# Shaping a minibinder against a JAB domain protein

The target is a JAB domain-containing protein from the TACK group, or possibly one domain of it: MFFGKKKTQTRIPVRRMVVLARQAADGVITYAKSCHPNEGILILQGKHKENTTFITGLVIPPFSTHGPFYSGFSGYELPFDLSYIGTVHSHPSGSMRPSLEDLHNYFGVVSLIISHPYDYQTISAFDRNGNSLDLEISAE

The starting design is a helical minibinder of 90 residues: SEENEKKIDELLEEVKPLLKEIYDELEKNGVSNKEKHKAQQFFNYAEIGLNEDAKEALYSIDTSEFSEKAKELLEKVKEIQEEVIEIRKQ

Computed backbone of the complex, before any changes:
Amino acid sequence: MFFGKKKTQTRIPVRRMVVLARQAADGVITYAKSCHPNEGILILQGKHKENTTFITGLVIPPFSTHGPFYSGFSGYELPFDLSYIGTVHSHPSGSMRPSLEDLHNYFGVVSLIISHPYDYQTISAFDRNGNSLDLEISAE
Amino acid sequence: SEENEKKIDELLEEVKPLLKEIYDELEKNGVSNKEKHKAQQFFNYAEIGLNEDAKEALYSIDTSEFSEKAKELLEKVKEIQEEVIEIRKQ
């Protein structure tokens, strides 16, 4: 009856917002197009403030002999930089959702996916569990 | 609360130089980059309040090839993380 009380959460968790700087978005688009039909991957640089993750920079990861750099930086030459907060990778297939493999190789706290045909509307953001994050592309 | 968030921010700022010093020690001793990645991911989780994920990343670090200095630095990071967790419970 009242044993166990209300076990529901007292408030709905606030979904994190991701703000992608315009020049970073343009860089992602250009890079994905240049890699097509192969997958491309970039490291995201940014910072967190309250419930918002701001992405302002891109880094080309160190070369991998086996294709995209996505194995969660599994022991290769990632420089130490606390601004590295996530990754973006491209889906030449056009899929806008992360695969199970993408989730297993998740790095940071934000994953962006840019899907063919590679424009602003085909950029999606996800947390480490594959849940959608709110994404905004800023004027800057 | 706002006071608690400030305290957490100050604690995490103390972690940054410790992690840099750990990285330098690990580089000097040729420790696997896997362990460096765990430390990086720990900080990413801690900064956005994913306390259990942060603790898992931090405590999963294999210290078998760490220098004594790196082990001591890591223990200090663990102590700070425990304080952050306690504040977030308030």

The site consists mostly of loops. The target offers hydrophobic side chains at F80, L82, F107 and V109, backbone hydrogen-bonding groups from D81 to Y84, and further footholds at R16, H48, Y76 and R128. All structures and outcomes here are computed predictions, untested by experiment.

Each variant is compared with the working design, the best so far, and only improvements carry forward. Residues belong to the binder unless marked as the target's.

## 1. D24E

What happens when D24, on helix 1 with no steady target contact, lengthens to glutamate? The substitution is expected to hurt. The variant cannot be placed reliably on the target, and the contacts do not explain why.

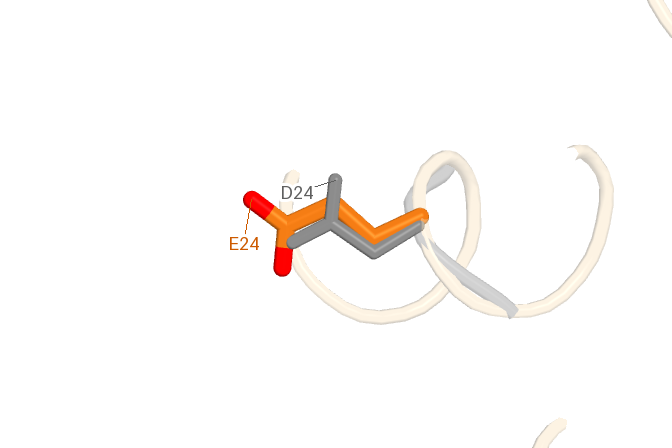
D24E laid onto the earlier pose, with the old side chain gray and the new orange; target residues, blue in other close-ups, are too distant to draw. Here and below, any dashes link polar atoms that lie close in one sampled model; only those that persist from model to model count as bonds in the text.

## 2. Q40Y and N44Q

On helix 2, Q40 touches target L82 and F107 and hydrogen-bonds to the backbone of target D81 and Y84, while N44 also bonds to the latter. How do tyrosine at 40 and glutamine at 44 compare?

Together they are expected to help, and both are kept. Y40 retains target F107 and the Y84 bond, and Q44 bonds to the backbone of target L82, although Q41 lets go of target G108. A broad ring and a longer amide may fit these loops better, but their contributions cannot be separated.

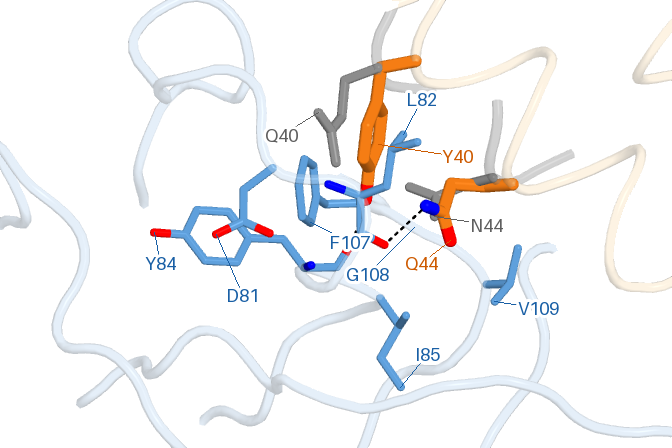
Q40Y and N44Q with target D81, L82, Y84 and F107.

## 3. N33P

N33, on helix 2, rests against target Y76 and hydrogen-bonds to its backbone. What does proline do here? It is expected to hurt. P33 still touches target Y76 but cannot donate a hydrogen bond. The binder shifts and Y40 and Q44 lose their existing backbone bonds, which may be the greater cost.

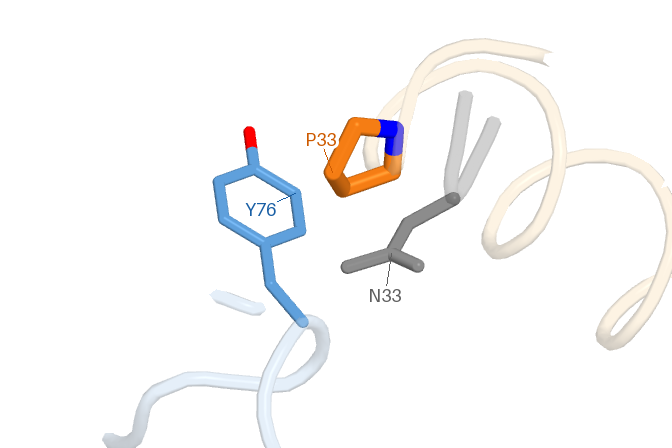
N33P beside target Y76.

## 4. F43Y

Does adding a hydroxyl matter at F43, which lies against target L82 from helix 2? Little change is expected, so F43 stays. Tyrosine meets the same leucine, suggesting that the shared ring does the work.

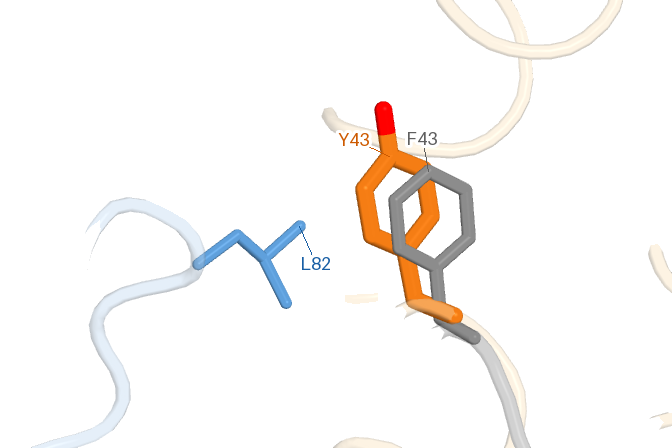
F43Y beside target L82.

## 5. H37Y

H37, on helix 2, contacts target G75, Y76 and F107. How does tyrosine fare in its place? It is expected to help and joins the working design. The partners are unchanged, so the larger ring probably fills this aromatic patch more fully.

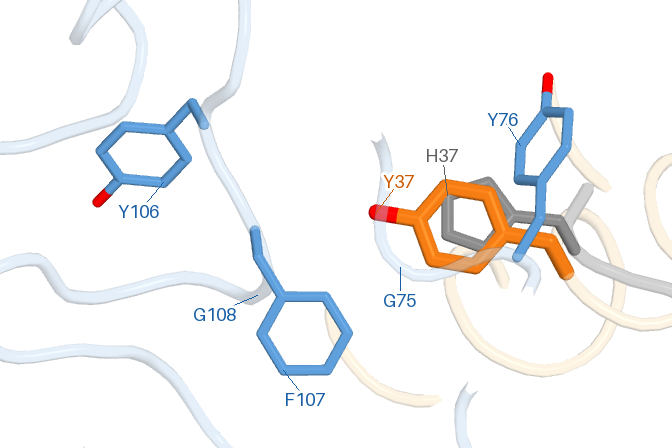
H37Y with target G75, Y76 and F107.

## 6. Q44I

Q44 now hydrogen-bonds to target H48 and the backbone of target L82, and touches target I85. What if it becomes isoleucine? This is expected to hurt badly, and no reliable binding pose emerges. Isoleucine's side chain cannot hydrogen-bond, so it may leave polar groups on the target without a partner.

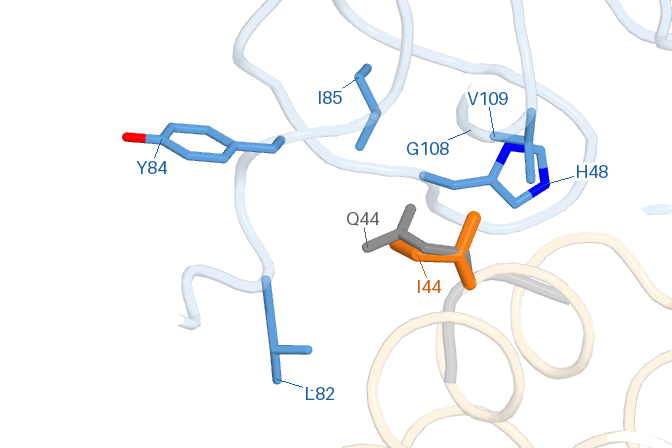
Q44I with target H48, L82, Y84 and I85.

## 7. Y23K

From helix 1, Y23 leans on target F80. What follows from making it lysine? The substitution is expected to hurt severely. K23 meets target L82 instead, the pose shifts, and K16 and L19 lose their holds on target L82 and F80, respectively. The ring likely helps seat helix 1 on this loop.

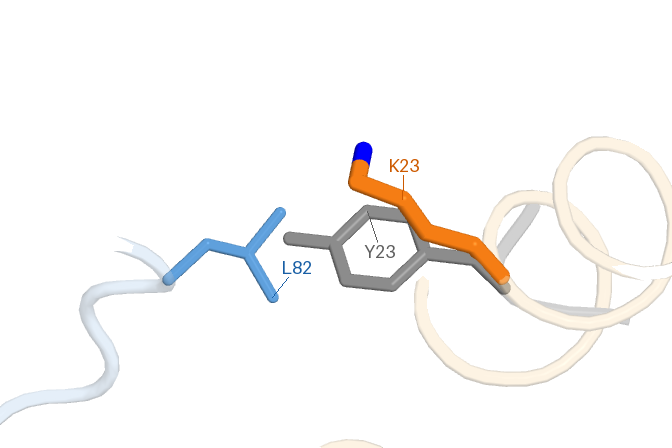
Y23K near target L82, with the old binder laid onto the new pose.

## 8. N33Y

What about tyrosine in place of N33, which touches and hydrogen-bonds to target Y76? No real difference is expected, and N33 remains. Y33 makes no steady contact, and Y37 loses target G75 and Y76, suggesting that this end of the interface tolerates some loosening.

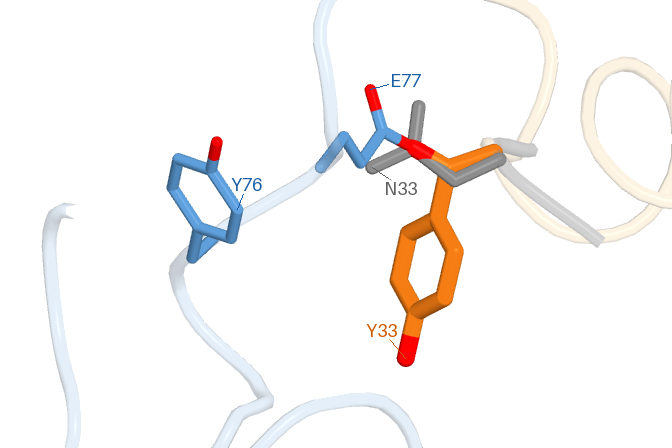
N33Y with target Y76 and E77.

## 9. Y40H and F43L

Y40 contacts target Y84, F107 and G108, bonding to the backbone of the first, while F43 touches target L82. How do histidine and leucine compare? The pair is expected to hurt greatly. In a shifted pose both contact only target L82. Losing the tyrosine's contacts is a plausible cause, though neither substitution is tried alone.

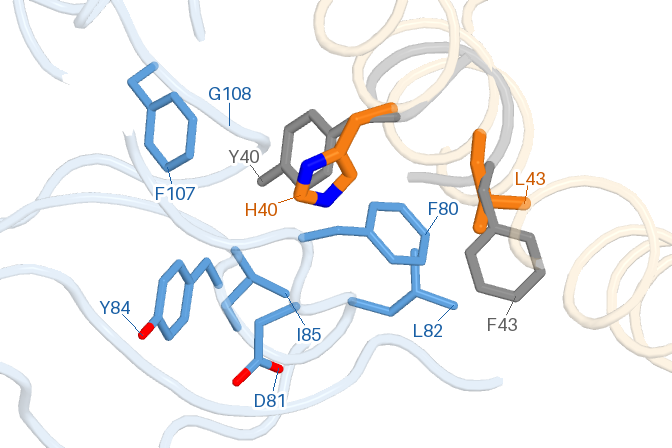
Y40H and F43L with target L82, Y84, F107 and G108.

## 10. E47L

E47, on helix 2, sits against target H48. What does leucine make of the position? It is expected to hurt. L47 contacts target L82 instead, and the binder moves, losing contacts from L19, N33 and Y37. A polar side chain may suit the histidine better and keep the helix aligned.

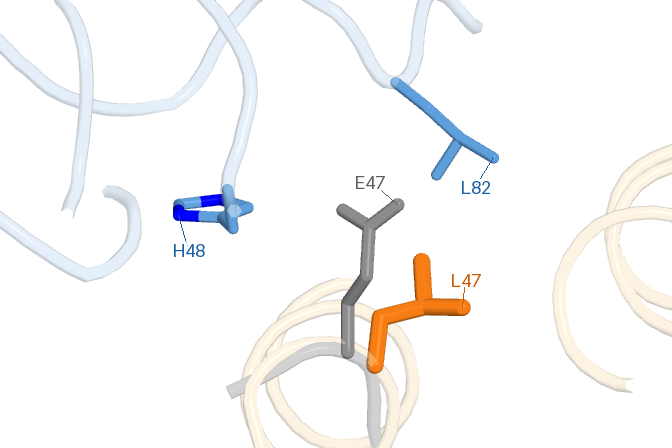
E47L with target H48 and L82.

## 11. K20Y

K20, on helix 1, lies against target F80. What changes with tyrosine? This substitution is expected to help and carries forward. Y20 contacts target F80 and L82 and hydrogen-bonds to the leucine's backbone, while L19 and Y40 gain contacts on the same loop. Tyrosine seems to satisfy both its hydrophobic side chains and its polar backbone.

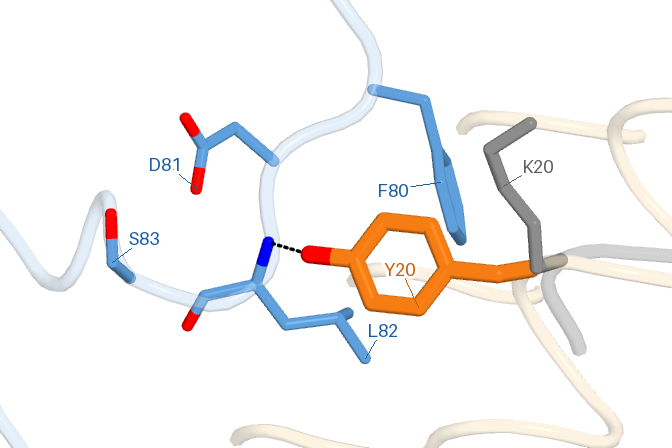
K20Y with target F80, D81, L82 and S83.

## 12. Y20E

And if Y20, with its contacts to target F80 and L82, becomes glutamate? That is expected to hurt. E20 only grazes target F80, the backbone bond disappears, and L19 loses target L82. A carboxylate is probably a poor cover for this hydrophobic pair.

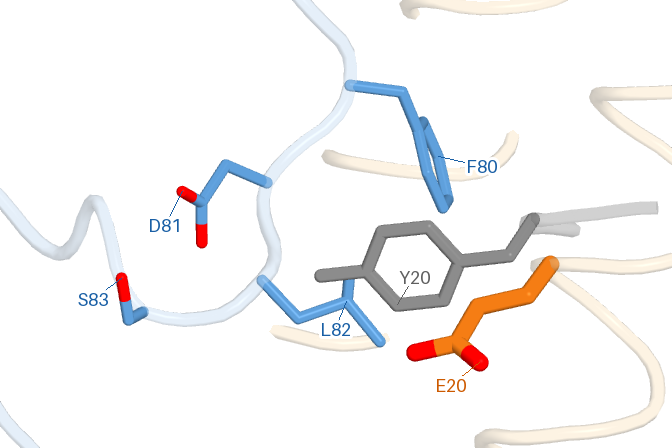
Y20E with target F80, D81, L82 and S83.

## 13. K7R and N33P

K7, on helix 1, has no steady target contact, while N33 bonds to target Y76. What do arginine and proline do together? The expected effect is neutral, and neither is kept. R7 finds no partner and P33 just brushes target Y76. However, K36 gains contact with target F80 and a backbone bond to target L78, perhaps offsetting the loss.

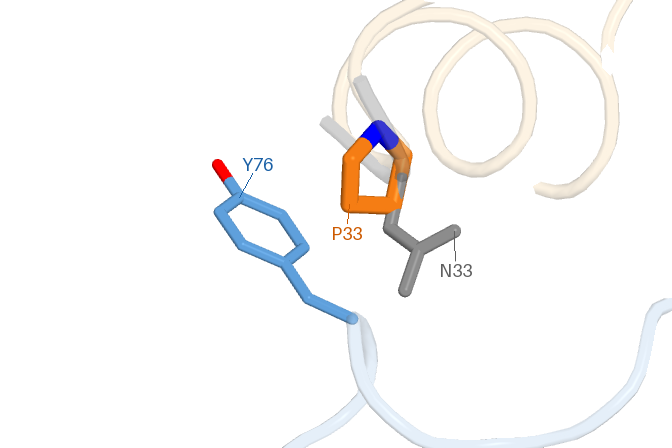
N33P near target Y76.

## 14. F43Y and I48L

F43 touches target L82, and I48, further along helix 2, touches target R16, H48 and V109. Do two conservative substitutions shift the balance? They are expected neither to help nor to hurt, so the working design stands. Both positions keep their partners. A salt bridge forms between D9 and target K49 as another, between D53 and target R128, is lost, possibly an even trade.

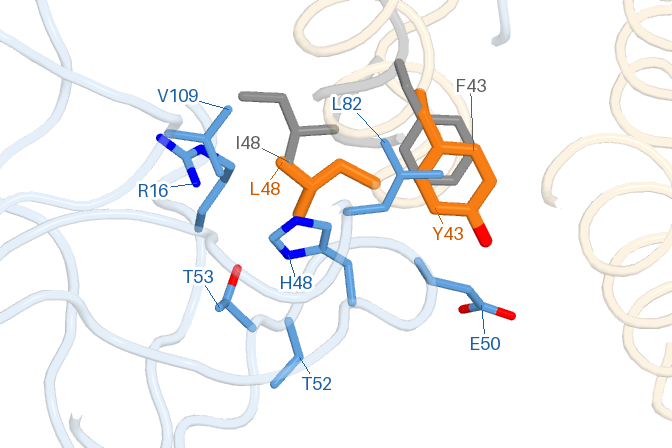
F43Y and I48L with target R16, H48, L82 and V109.

## 15. N33P and Q41L

What if proline replaces N33, the partner of target Y76, while leucine replaces Q41, a helix 2 residue now without steady contact? The variant is expected to perform about the same and is set aside. P33 touches target Y76 and L41 stays unengaged. K36 again reaches target L78 and F80, which may explain why proline is tolerated here, unlike in variant 3.

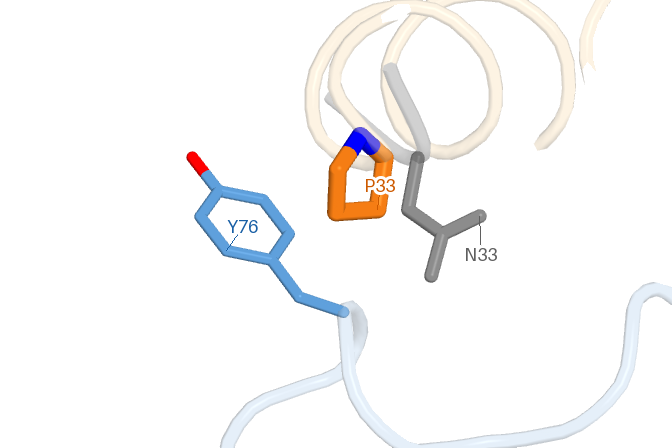
N33P alongside target Y76.

## 16. I48L and E79P

I48 contacts target R16, H48 and V109, whereas E79, on helix 4, has no steady partner. How do leucine and proline fare? They are expected to hurt considerably. L48 exchanges target R16 for N51 and keeps its other contacts. Since variant 14 tolerates I48L, the likelier cause is proline disturbing helix 4.

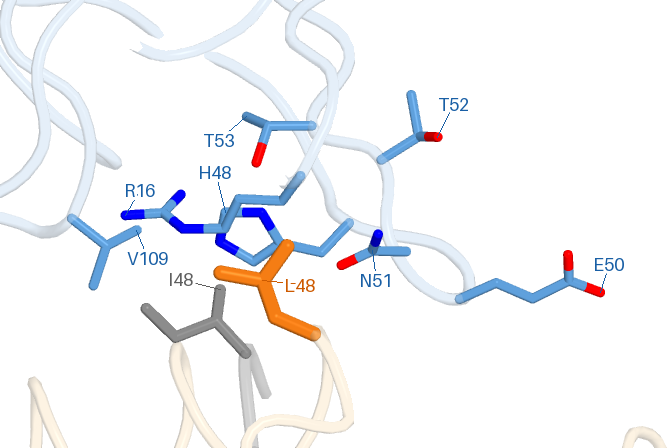
I48L with target R16, H48, N51 and V109.

## 17. E5S and I48L

E5, on helix 1, touches target E50. What happens when it becomes serine, alongside the same substitution at I48? No appreciable change is expected, and neither carries forward. S5 hydrogen-bonds to target K49 and E50, and L48 keeps the isoleucine's partners. Y45 and D53 lose their bonds to target R128, which may cancel any gain.

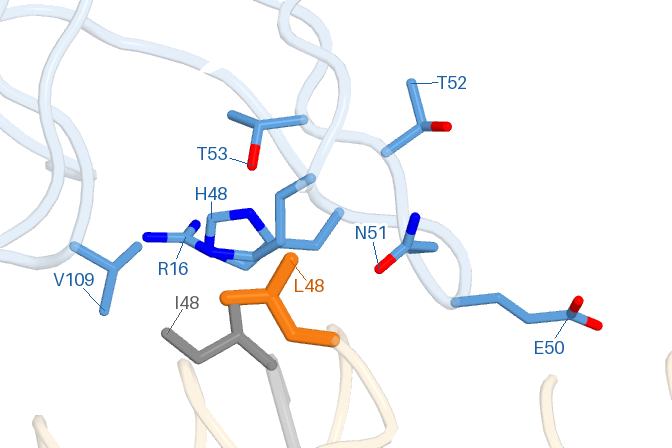
I48L with target R16, H48, E50 and V109.

## 18. Y45S

Y45, on helix 2, rests on target V109 and hydrogen-bonds to target R128. What does serine offer? It is expected to hurt sharply. S45 scarcely reaches target V109, and Y40 leaves target Y84 for L78 and P79. Serine keeps a hydroxyl but apparently lacks the necessary bulk and reach.

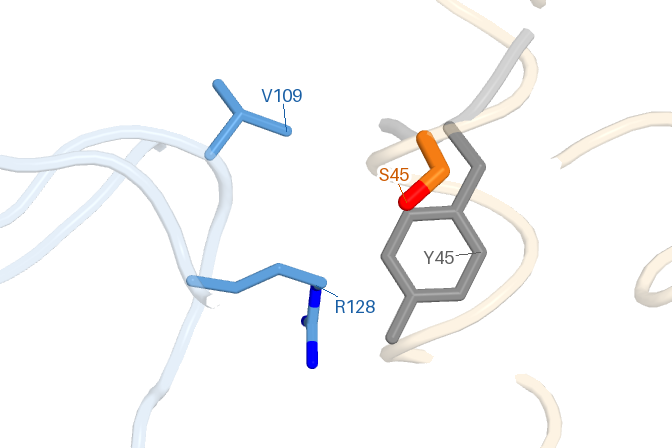
Y45S with target V109 and R128.

## What this target wants

The best design is variant 11, which combines K20Y, H37Y, Q40Y and N44Q: SEENEKKIDELLEEVKPLLYEIYDELEKNGVSNKEKYKAYQFFQYAEIGLNEDAKEALYSIDTSEFSEKAKELLEKVKEIQEEVIEIRKQ

It is predicted to be far better than the start, with a confidently modelled interface.

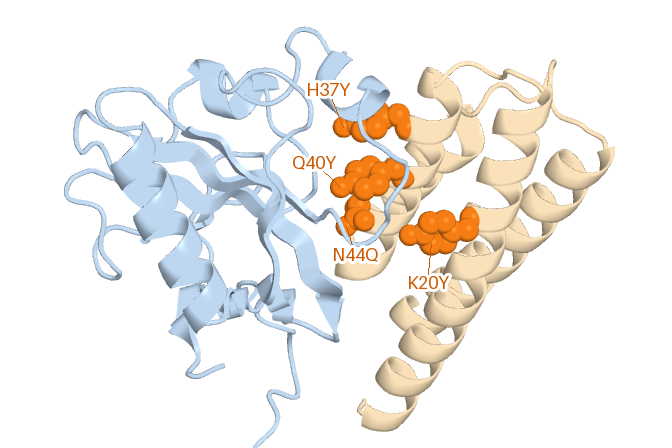
The final complex, with the target pale blue, the binder pale orange and the substituted side chains as orange spheres.

The predictions favor aromatic side chains along helices 1 and 2. Y20 and Y23, supported by L19, cover the target's F80–L82 loop, Y37 and Y40 meet target F107, and Y45 spans target V109 and R128. They also favor hydrogen bonds to the target's backbone from Y20, Y40 and Q44, although the benefit of the last two is seen only as a pair. Glutamate is preferred to leucine at 47, facing target H48.

There is more latitude at 43 (phenylalanine or tyrosine), apparently at 48 (isoleucine or leucine), and, depending on context, at 33. The predictions argue against charged replacements for Y20 or Y23, a small residue at 45, a hydrophobic one at 44, shrinking 40 and 43 together and, probably, proline within helix 4.